The target is ribosomal RNA large subunit methyltransferase H from Oligoflexales, or possibly one domain of it.

Target sequence: MKIQIVKVGKPADKTYLQLAKKYETRLKSFCKLDSRILKAQDGVEKSTRDLLAKLDIDPTTLRPDPGHVIYTLDERGRNFSSPDLAKTLRTSIDDGRVKTVSFVIGGPYGVPEELKKASQHVWSLSNAVFPSDMAWVMVWEQVYRASTIIRGTSYHHA

Starting minibinder: MTREEFRASMRELRAKAKKLDAIDDADGDDMDELAAILEEALRLIREQEGPDGPLRPEDFRFP

Co-folded model of the target and the binder:
Amino acid sequence: MKIQIVKVGKPADKTYLQLAKKYETRLKSFCKLDSRILKAQDGVEKSTRDLLAKLDIDPTTLRPDPGHVIYTLDERGRNFSSPDLAKTLRTSIDDGRVKTVSFVIGGPYGVPEELKKASQHVWSLSNAVFPSDMAWVMVWEQVYRASTIIRGTSYHHA
Amino acid sequence: MTREEFRASMRELRAKAKKLDAIDDADGDDMDELAAILEEALRLIREQEGPDGPLRPEDFRFP
Repeated sequence: MKIQIVKVGKPADKTYLQLAKKYETRLKSFCKLDSRILKAQDGVEKSTRDLLAKLDIDPTTLRPDPGHVIYTLDERGRNFSSPDLAKTLRTSIDDGRVKTVSFVIGGPYGVPEELKKASQHVWSLSNAVFPSDMAWVMVWEQVYRASTIIRGTSYHHA
Repeated sequence: MTREEFRASMRELRAKAKKLDAIDDADGDDMDELAAILEEALRLIREQEGPDGPLRPEDFRFP
């Protein structure tokens, strides 16, 4: 099973880019990992079609490949505790049929409704609106934390 | 908290994160400190209420 973290729009803040890389480096020791930064497109319709295509989602049915589990980040989504995220990821690991788990972080305008409809999970870090680059780093940390819980590896909580 | 207090707290957390970013060979204690910084930042964002209204993009910009 591969974990894929997808950000729409190039990170503008060098500090957040480098912090995300620290988590990427450590997470690669636990799993197959892919980090993707997708170009933000002008126009809602073109941006939506491009994003769906890059995630191999049929734009007519809004169904991803059967082995592709998608988490979309949105402030209106569900809050997951770190143990809840770890449990959900463990279920996907144990399912043998799941080949890819993707976490998608939108740009300044969020993710399109079509992607949320195609996602098995819509995940909220906070009900408040905050920068997508910061959300992206927090997703890296939360996925890393969940992976340490799954593997029983120490990740200090002091 | 006021908007200015929020911005000052976020600047401080970013400065701490920048110091950790400079460490090429971060260990487990460094990663735990980074996690604490990110958790505190998220806590401040989630709990932001004040007389100055909702958070704006400029509240996350640092000189």

All structures and outcomes below are computed predictions, and none has been confirmed by experiment.

## Mutant 1: M10E/D21L

The M10E/D21L variant is predicted to bind worse than the starting design, our first reference. In the binder's helix 1, M10 originally rests against target M134, while D21 touches target Q18 and makes a backbone hydrogen bond to target K22. The mutant cannot be placed reliably, and neither substitution can be singled out.

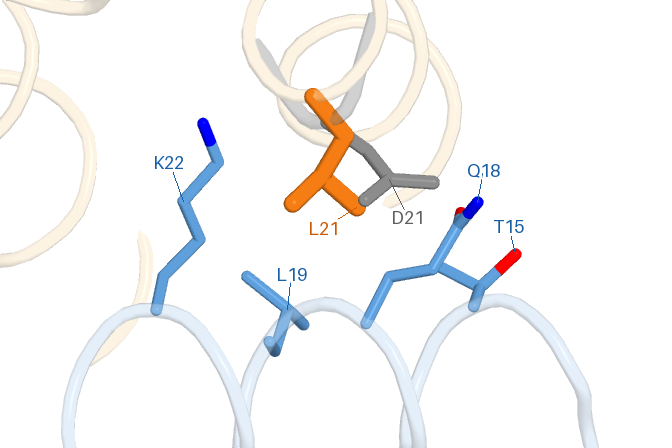
D21L, with the old side chain gray, the new one orange, and target T15, Q18, L19 and K22 blue. Dashes in these pictures mark polar contacts in a single prediction; the description keeps to bonds found in a majority of the models.

## Mutant 2: M31D/R46F

Swapping in M31D/R46F is expected to weaken binding. In helix 2, M31 lies against target K22, Y23 and R26, and R46 hydrogen-bonds to the backbone of target L125. Aspartate offers little nonpolar surface and a phenyl ring cannot donate that bond, so either could hurt, but the mutant's pose is too uncertain to tell.

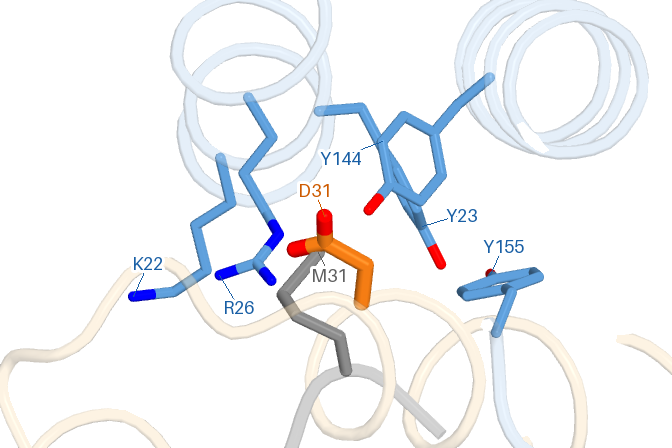
M31D, laid onto the earlier pose, with target K22, Y23, R26, Y144 and Y155.

## Mutant 3: D21A

In mutant D21A, predicted binding is greatly enhanced. Alanine keeps the backbone bond to target K22 and now nestles against target T15 and L19 as well as Q18. A small, uncharged side chain probably lets the two helices fit more closely. Elsewhere, binder A26 gains contact with target K22, and M10 leaves target M134. This mutant becomes the reference.

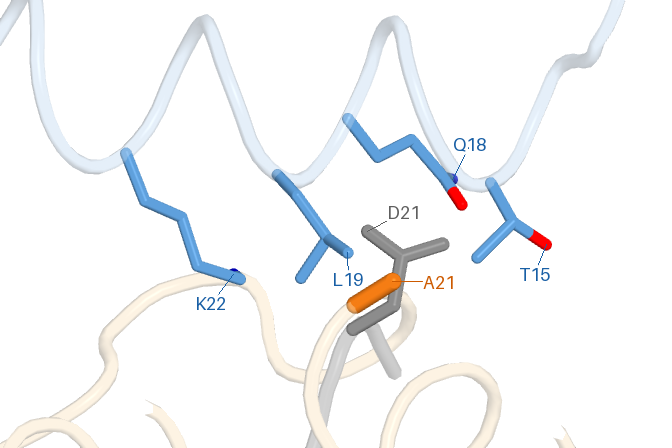
D21A with target T15, Q18, L19 and K22.

## Mutant 4: D27S

The binder with D27S roughly matches the reference in predicted binding. This loop position goes from grazing target R26 to making a backbone hydrogen bond with it, while A26 loses its contact with target K22. Gain and loss may cancel, and the substitution is not kept.

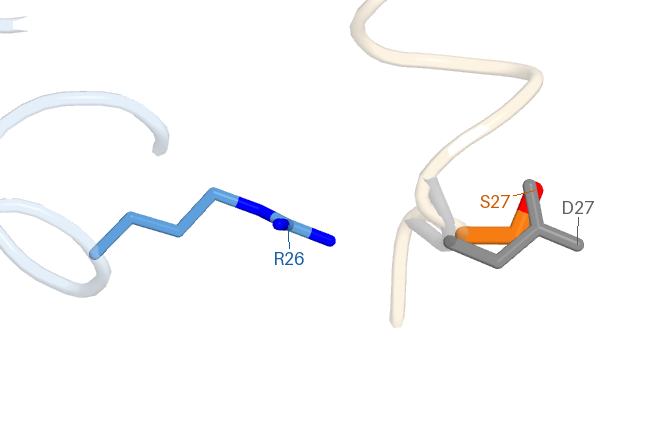
D27S beside target R26.

## Mutant 5: A35G

The A35G variant is modelled to bind about as well as the reference. Alanine in helix 2 leans on target Y155, whereas glycine only brushes that area. The methyl group apparently contributes little, and the reference stands.

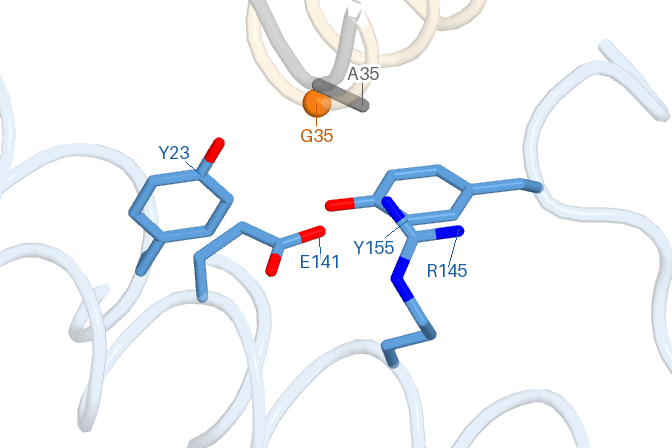
A35G with target Y23, E141, R145 and Y155.

## Mutant 6: I23E/L38M

Introducing I23E/L38M gives a weaker predicted binder. Binder position 23 keeps its backbone bond to target K22. L38 fits against target Y23, V137 and E141, while methionine exchanges the first two for target M138. Binder L34 and L42 also lose contacts with aromatic rings. Disturbed packing along helix 2 is a plausible cause, although I23E may contribute.

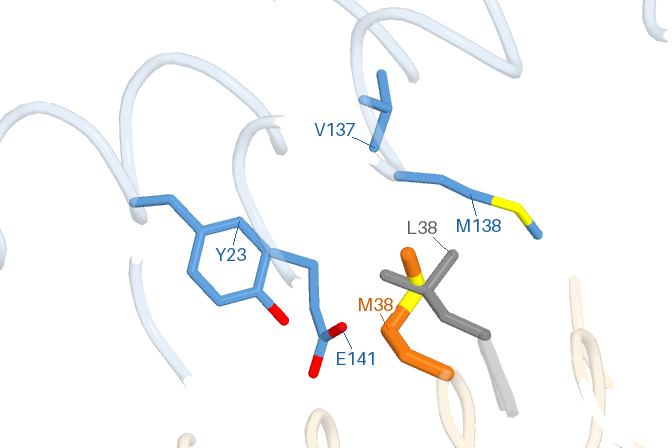
L38M with target Y23, V137, M138 and E141.

## Mutant 7: I45A

In mutant I45A, computed binding is diminished. Alanine still touches target F130 from helix 2, but presumably covers less of the ring than isoleucine does. Binder R14 also loses its hold on target T15. A contact can survive and yet be worth less.

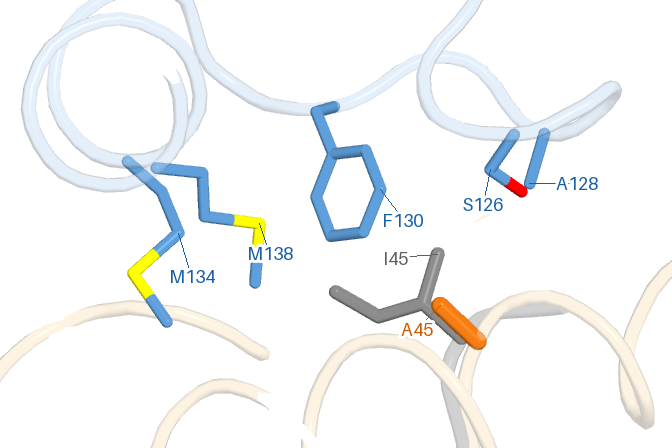
I45A with target S126, A128, F130, M134 and M138.

## Mutant 8: A26H

The binder with A26H is predicted to underperform the reference. The loop alanine touches target K22 and makes a backbone bond to target R26, whereas histidine only skims R26. Binder D25 picks up a backbone bond to that arginine, but A21 loses its own to target K22. The bulky ring seems to displace the loop.

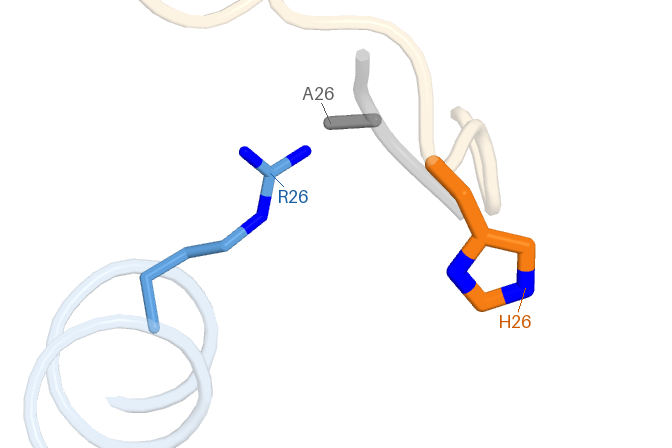
A26H beside target R26, with the old binder laid onto the new pose.

## Mutant 9: A21H

The A21H variant is expected to bind far worse. Histidine retains only target Q18 among alanine's partners, and binder A26 comes away from target K22 and R26. New salt bridges from binder D30 to those residues do not make up for it. There is probably too little room for a ring between the helices.

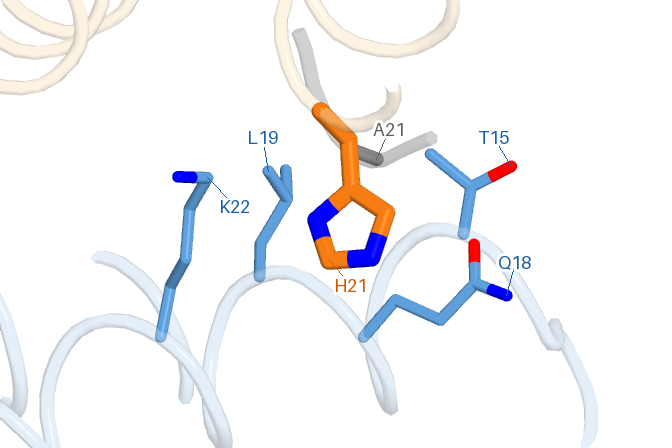
A21H with target T15, Q18, L19 and K22.

## Mutant 10: R14V/A21H

Swapping in R14V/A21H leaves a much weaker binder in the prediction. In helix 1, valine gives up arginine's salt bridge to target D13 and hydrogen bond to target T15, and histidine again reaches only target Q18. Since A21H alone causes a large drop, the cost of R14V remains unknown.

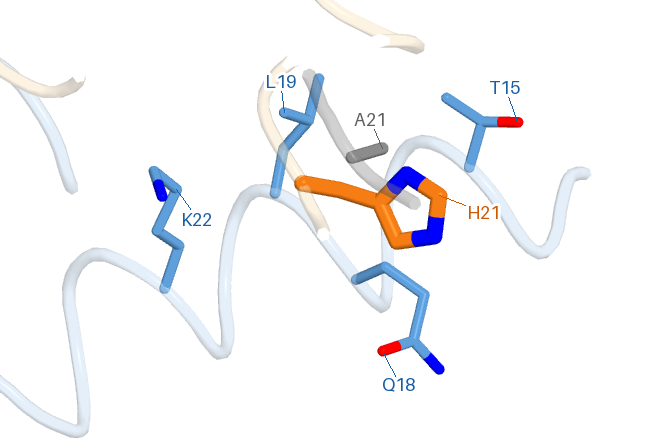
A21H in the double mutant, with target T15, Q18, L19 and K22.

## Mutant 11: K18H/I45V

In mutant K18H/I45V, modelled binding is reduced. Histidine in helix 1 settles against target T15, which lysine hardly reaches, while binder R14 loses its contacts there. Valine still meets target F130 with one carbon fewer. Either competition for T15 or thinner coverage of F130 could be responsible.

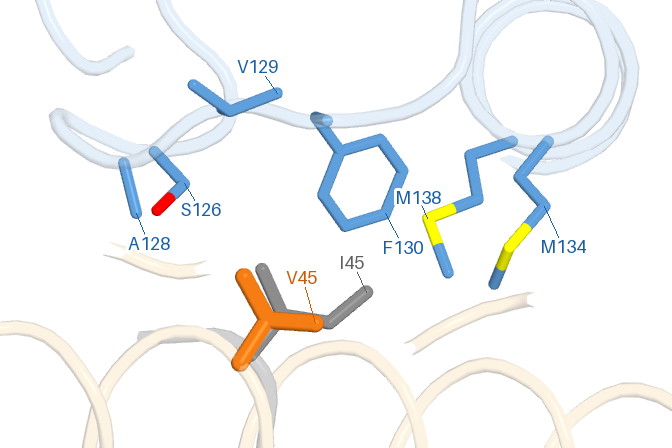
I45V with target S126, A128, V129, F130, M134 and M138.

## Mutant 12: D27I/I45V

The binder with D27I/I45V falls far below the reference in predicted binding. Position 27 still only grazes target R26, and position 45 still meets target F130. Binder A21 loses its backbone bond to target K22, but the contacts do not explain so large a drop.

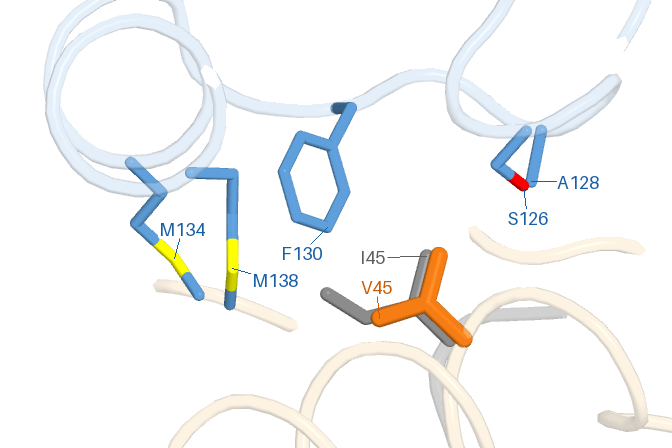
I45V with target S126, A128, F130, M134 and M138.

## Mutant 13: A35K

The A35K variant is computed to bind about as well as the reference. Lysine adds hydrogen bonds to target H157 and the backbone of target Y155, but brings its positive charge close to target R145. Repulsion may offset the new bonds, and alanine stays.

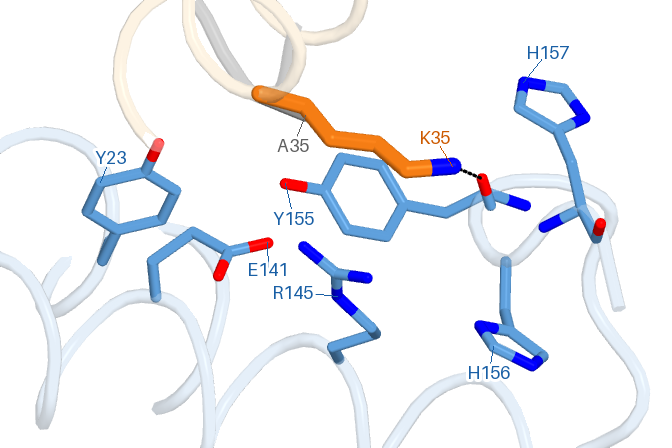
A35K with target Y23, E141, R145, Y155, H156 and H157.

## Mutant 14: A26P/E39D

Introducing A26P/E39D is predicted to strengthen binding. Proline preserves alanine's contact with target K22 and backbone bond to target R26, and may stiffen the loop in a useful shape. In helix 2, the shorter aspartate keeps the salt bridge to target R145, though it sits near the like charge of target E141. Neither substitution can take the credit alone. Both join D21A in the new reference.

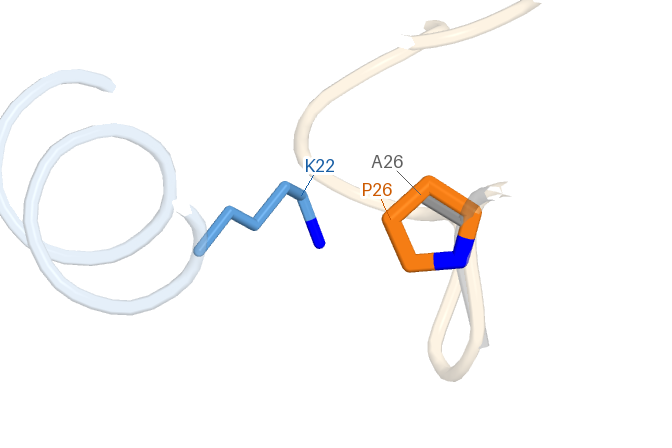
A26P beside target K22.

## Mutant 15: A21D/M31L

In mutant A21D/M31L, expected binding is sharply diminished. Restoring aspartate removes the contact with target L19. Leucine keeps methionine's partners, target Y23 and R26, and adds target Y144, while binder L38 loses Y23. Mutant 3 makes the reversion the likelier cause, without clearing M31L.

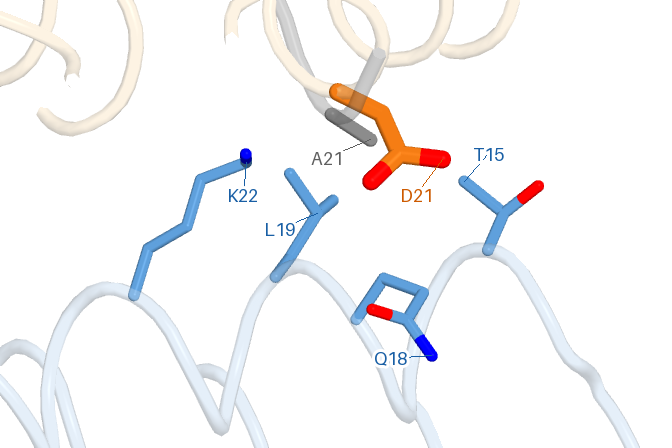
A21D with target T15, Q18, L19 and K22.

## Mutant 16: L42M

The binder with L42M underperforms the reference in the prediction. Methionine reaches the same hydrophobic patch from helix 2, target L125, F130 and M138, but binder L38 loses target V137. Branched leucine may fill this site better than a longer, more flexible chain.

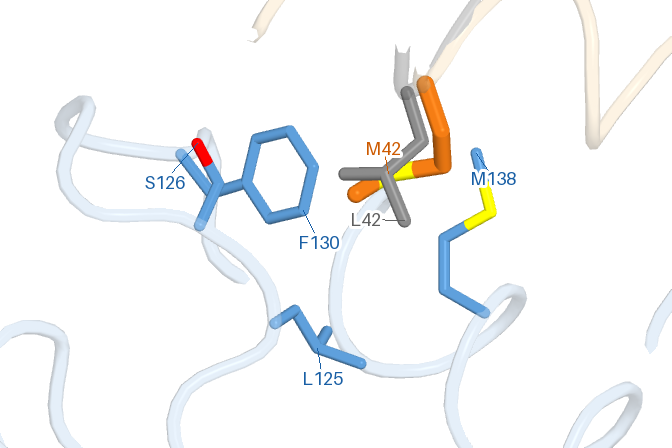
L42M with target L125, S126, F130 and M138.

## Mutant 17: R46I/F60V

The R46I/F60V variant is modelled to bind far worse. Isoleucine cannot make arginine's hydrogen bonds to target N79 and the backbone of target L125. In the binder's C-terminal loop, F60 spans target F130, P131 and M134, while valine reaches only P131. Binder R14 also loses target D13 and T15. Polar and nonpolar losses come together, so their shares are unknown.

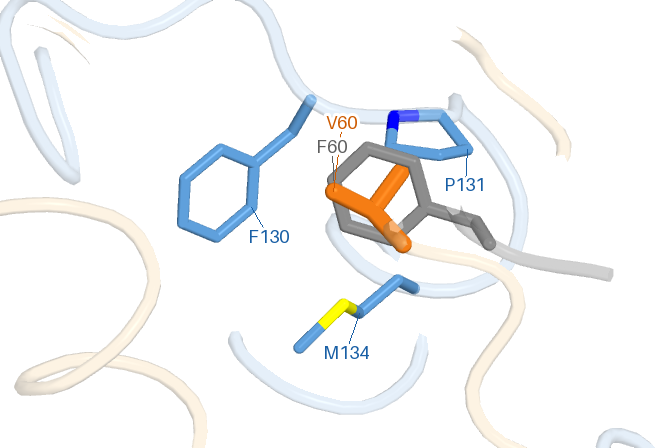
F60V with target F130, P131 and M134.

## Mutant 18: G28D/D32R

Swapping in G28D/D32R is expected to leave an about equally good binder. Early in helix 2, two marginal positions gain partners: D28 forms a salt bridge with target R26, and R32 hydrogen-bonds to target S154 and lies against target Y155. Such polar contacts may only just repay the cost of shedding water. Neither substitution is kept.

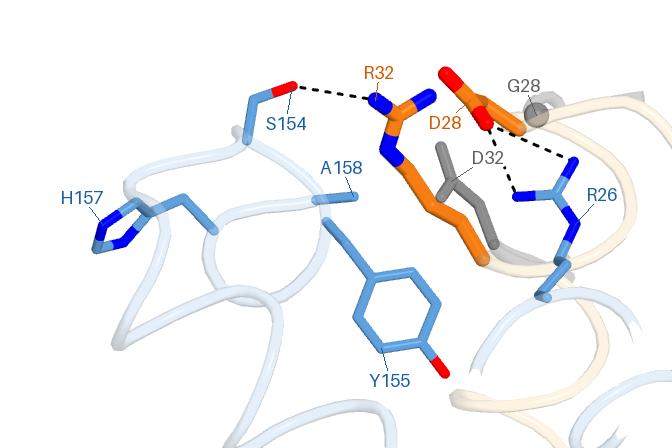
G28D and D32R with target R26, S154, Y155, H157 and A158.

## What the predictions favor

The best design carries D21A/A26P/E39D and is predicted to bind far better than the start, with a confidently modelled interface.

Final sequence: MTREEFRASMRELRAKAKKLAAIDDPDGDDMDELAAILDEALRLIREQEGPDGPLRPEDFRFP

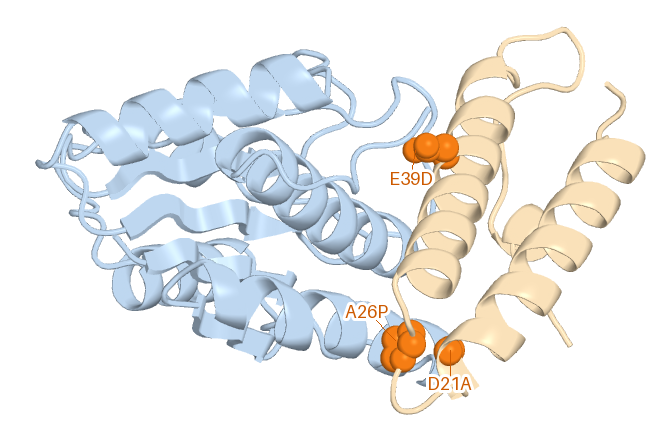
The final complex, with the target pale blue, the binder pale orange, and side chains that differ from the start as orange spheres.

The clearest preference is for a small, uncharged side chain at binder position 21, facing target Q18 and L19. Alanine does far better there than aspartate or histidine. Along helix 2, the predictions favor branched hydrophobic residues, L42 and I45, against the patch around target F130.

Evidence from paired substitutions is less direct. It supports keeping M31 and L38 against target Y23, an aromatic F60 over target F130, P131 and M134, and a hydrogen-bond donor such as R46 near target N79 and L125. It also favors proline at loop position 26 together with aspartate at 39, facing target R145. Binder R14 pairs with target D13, though its value is not tested alone.

The changes to avoid are histidine at 21 or 26, trimming I45 to alanine, and replacing L42 with methionine. Extra polar contacts from positions 27, 28, 32 and 35 bring no clear predicted gain, so this target appears to reward close fit more than added hydrogen bonds.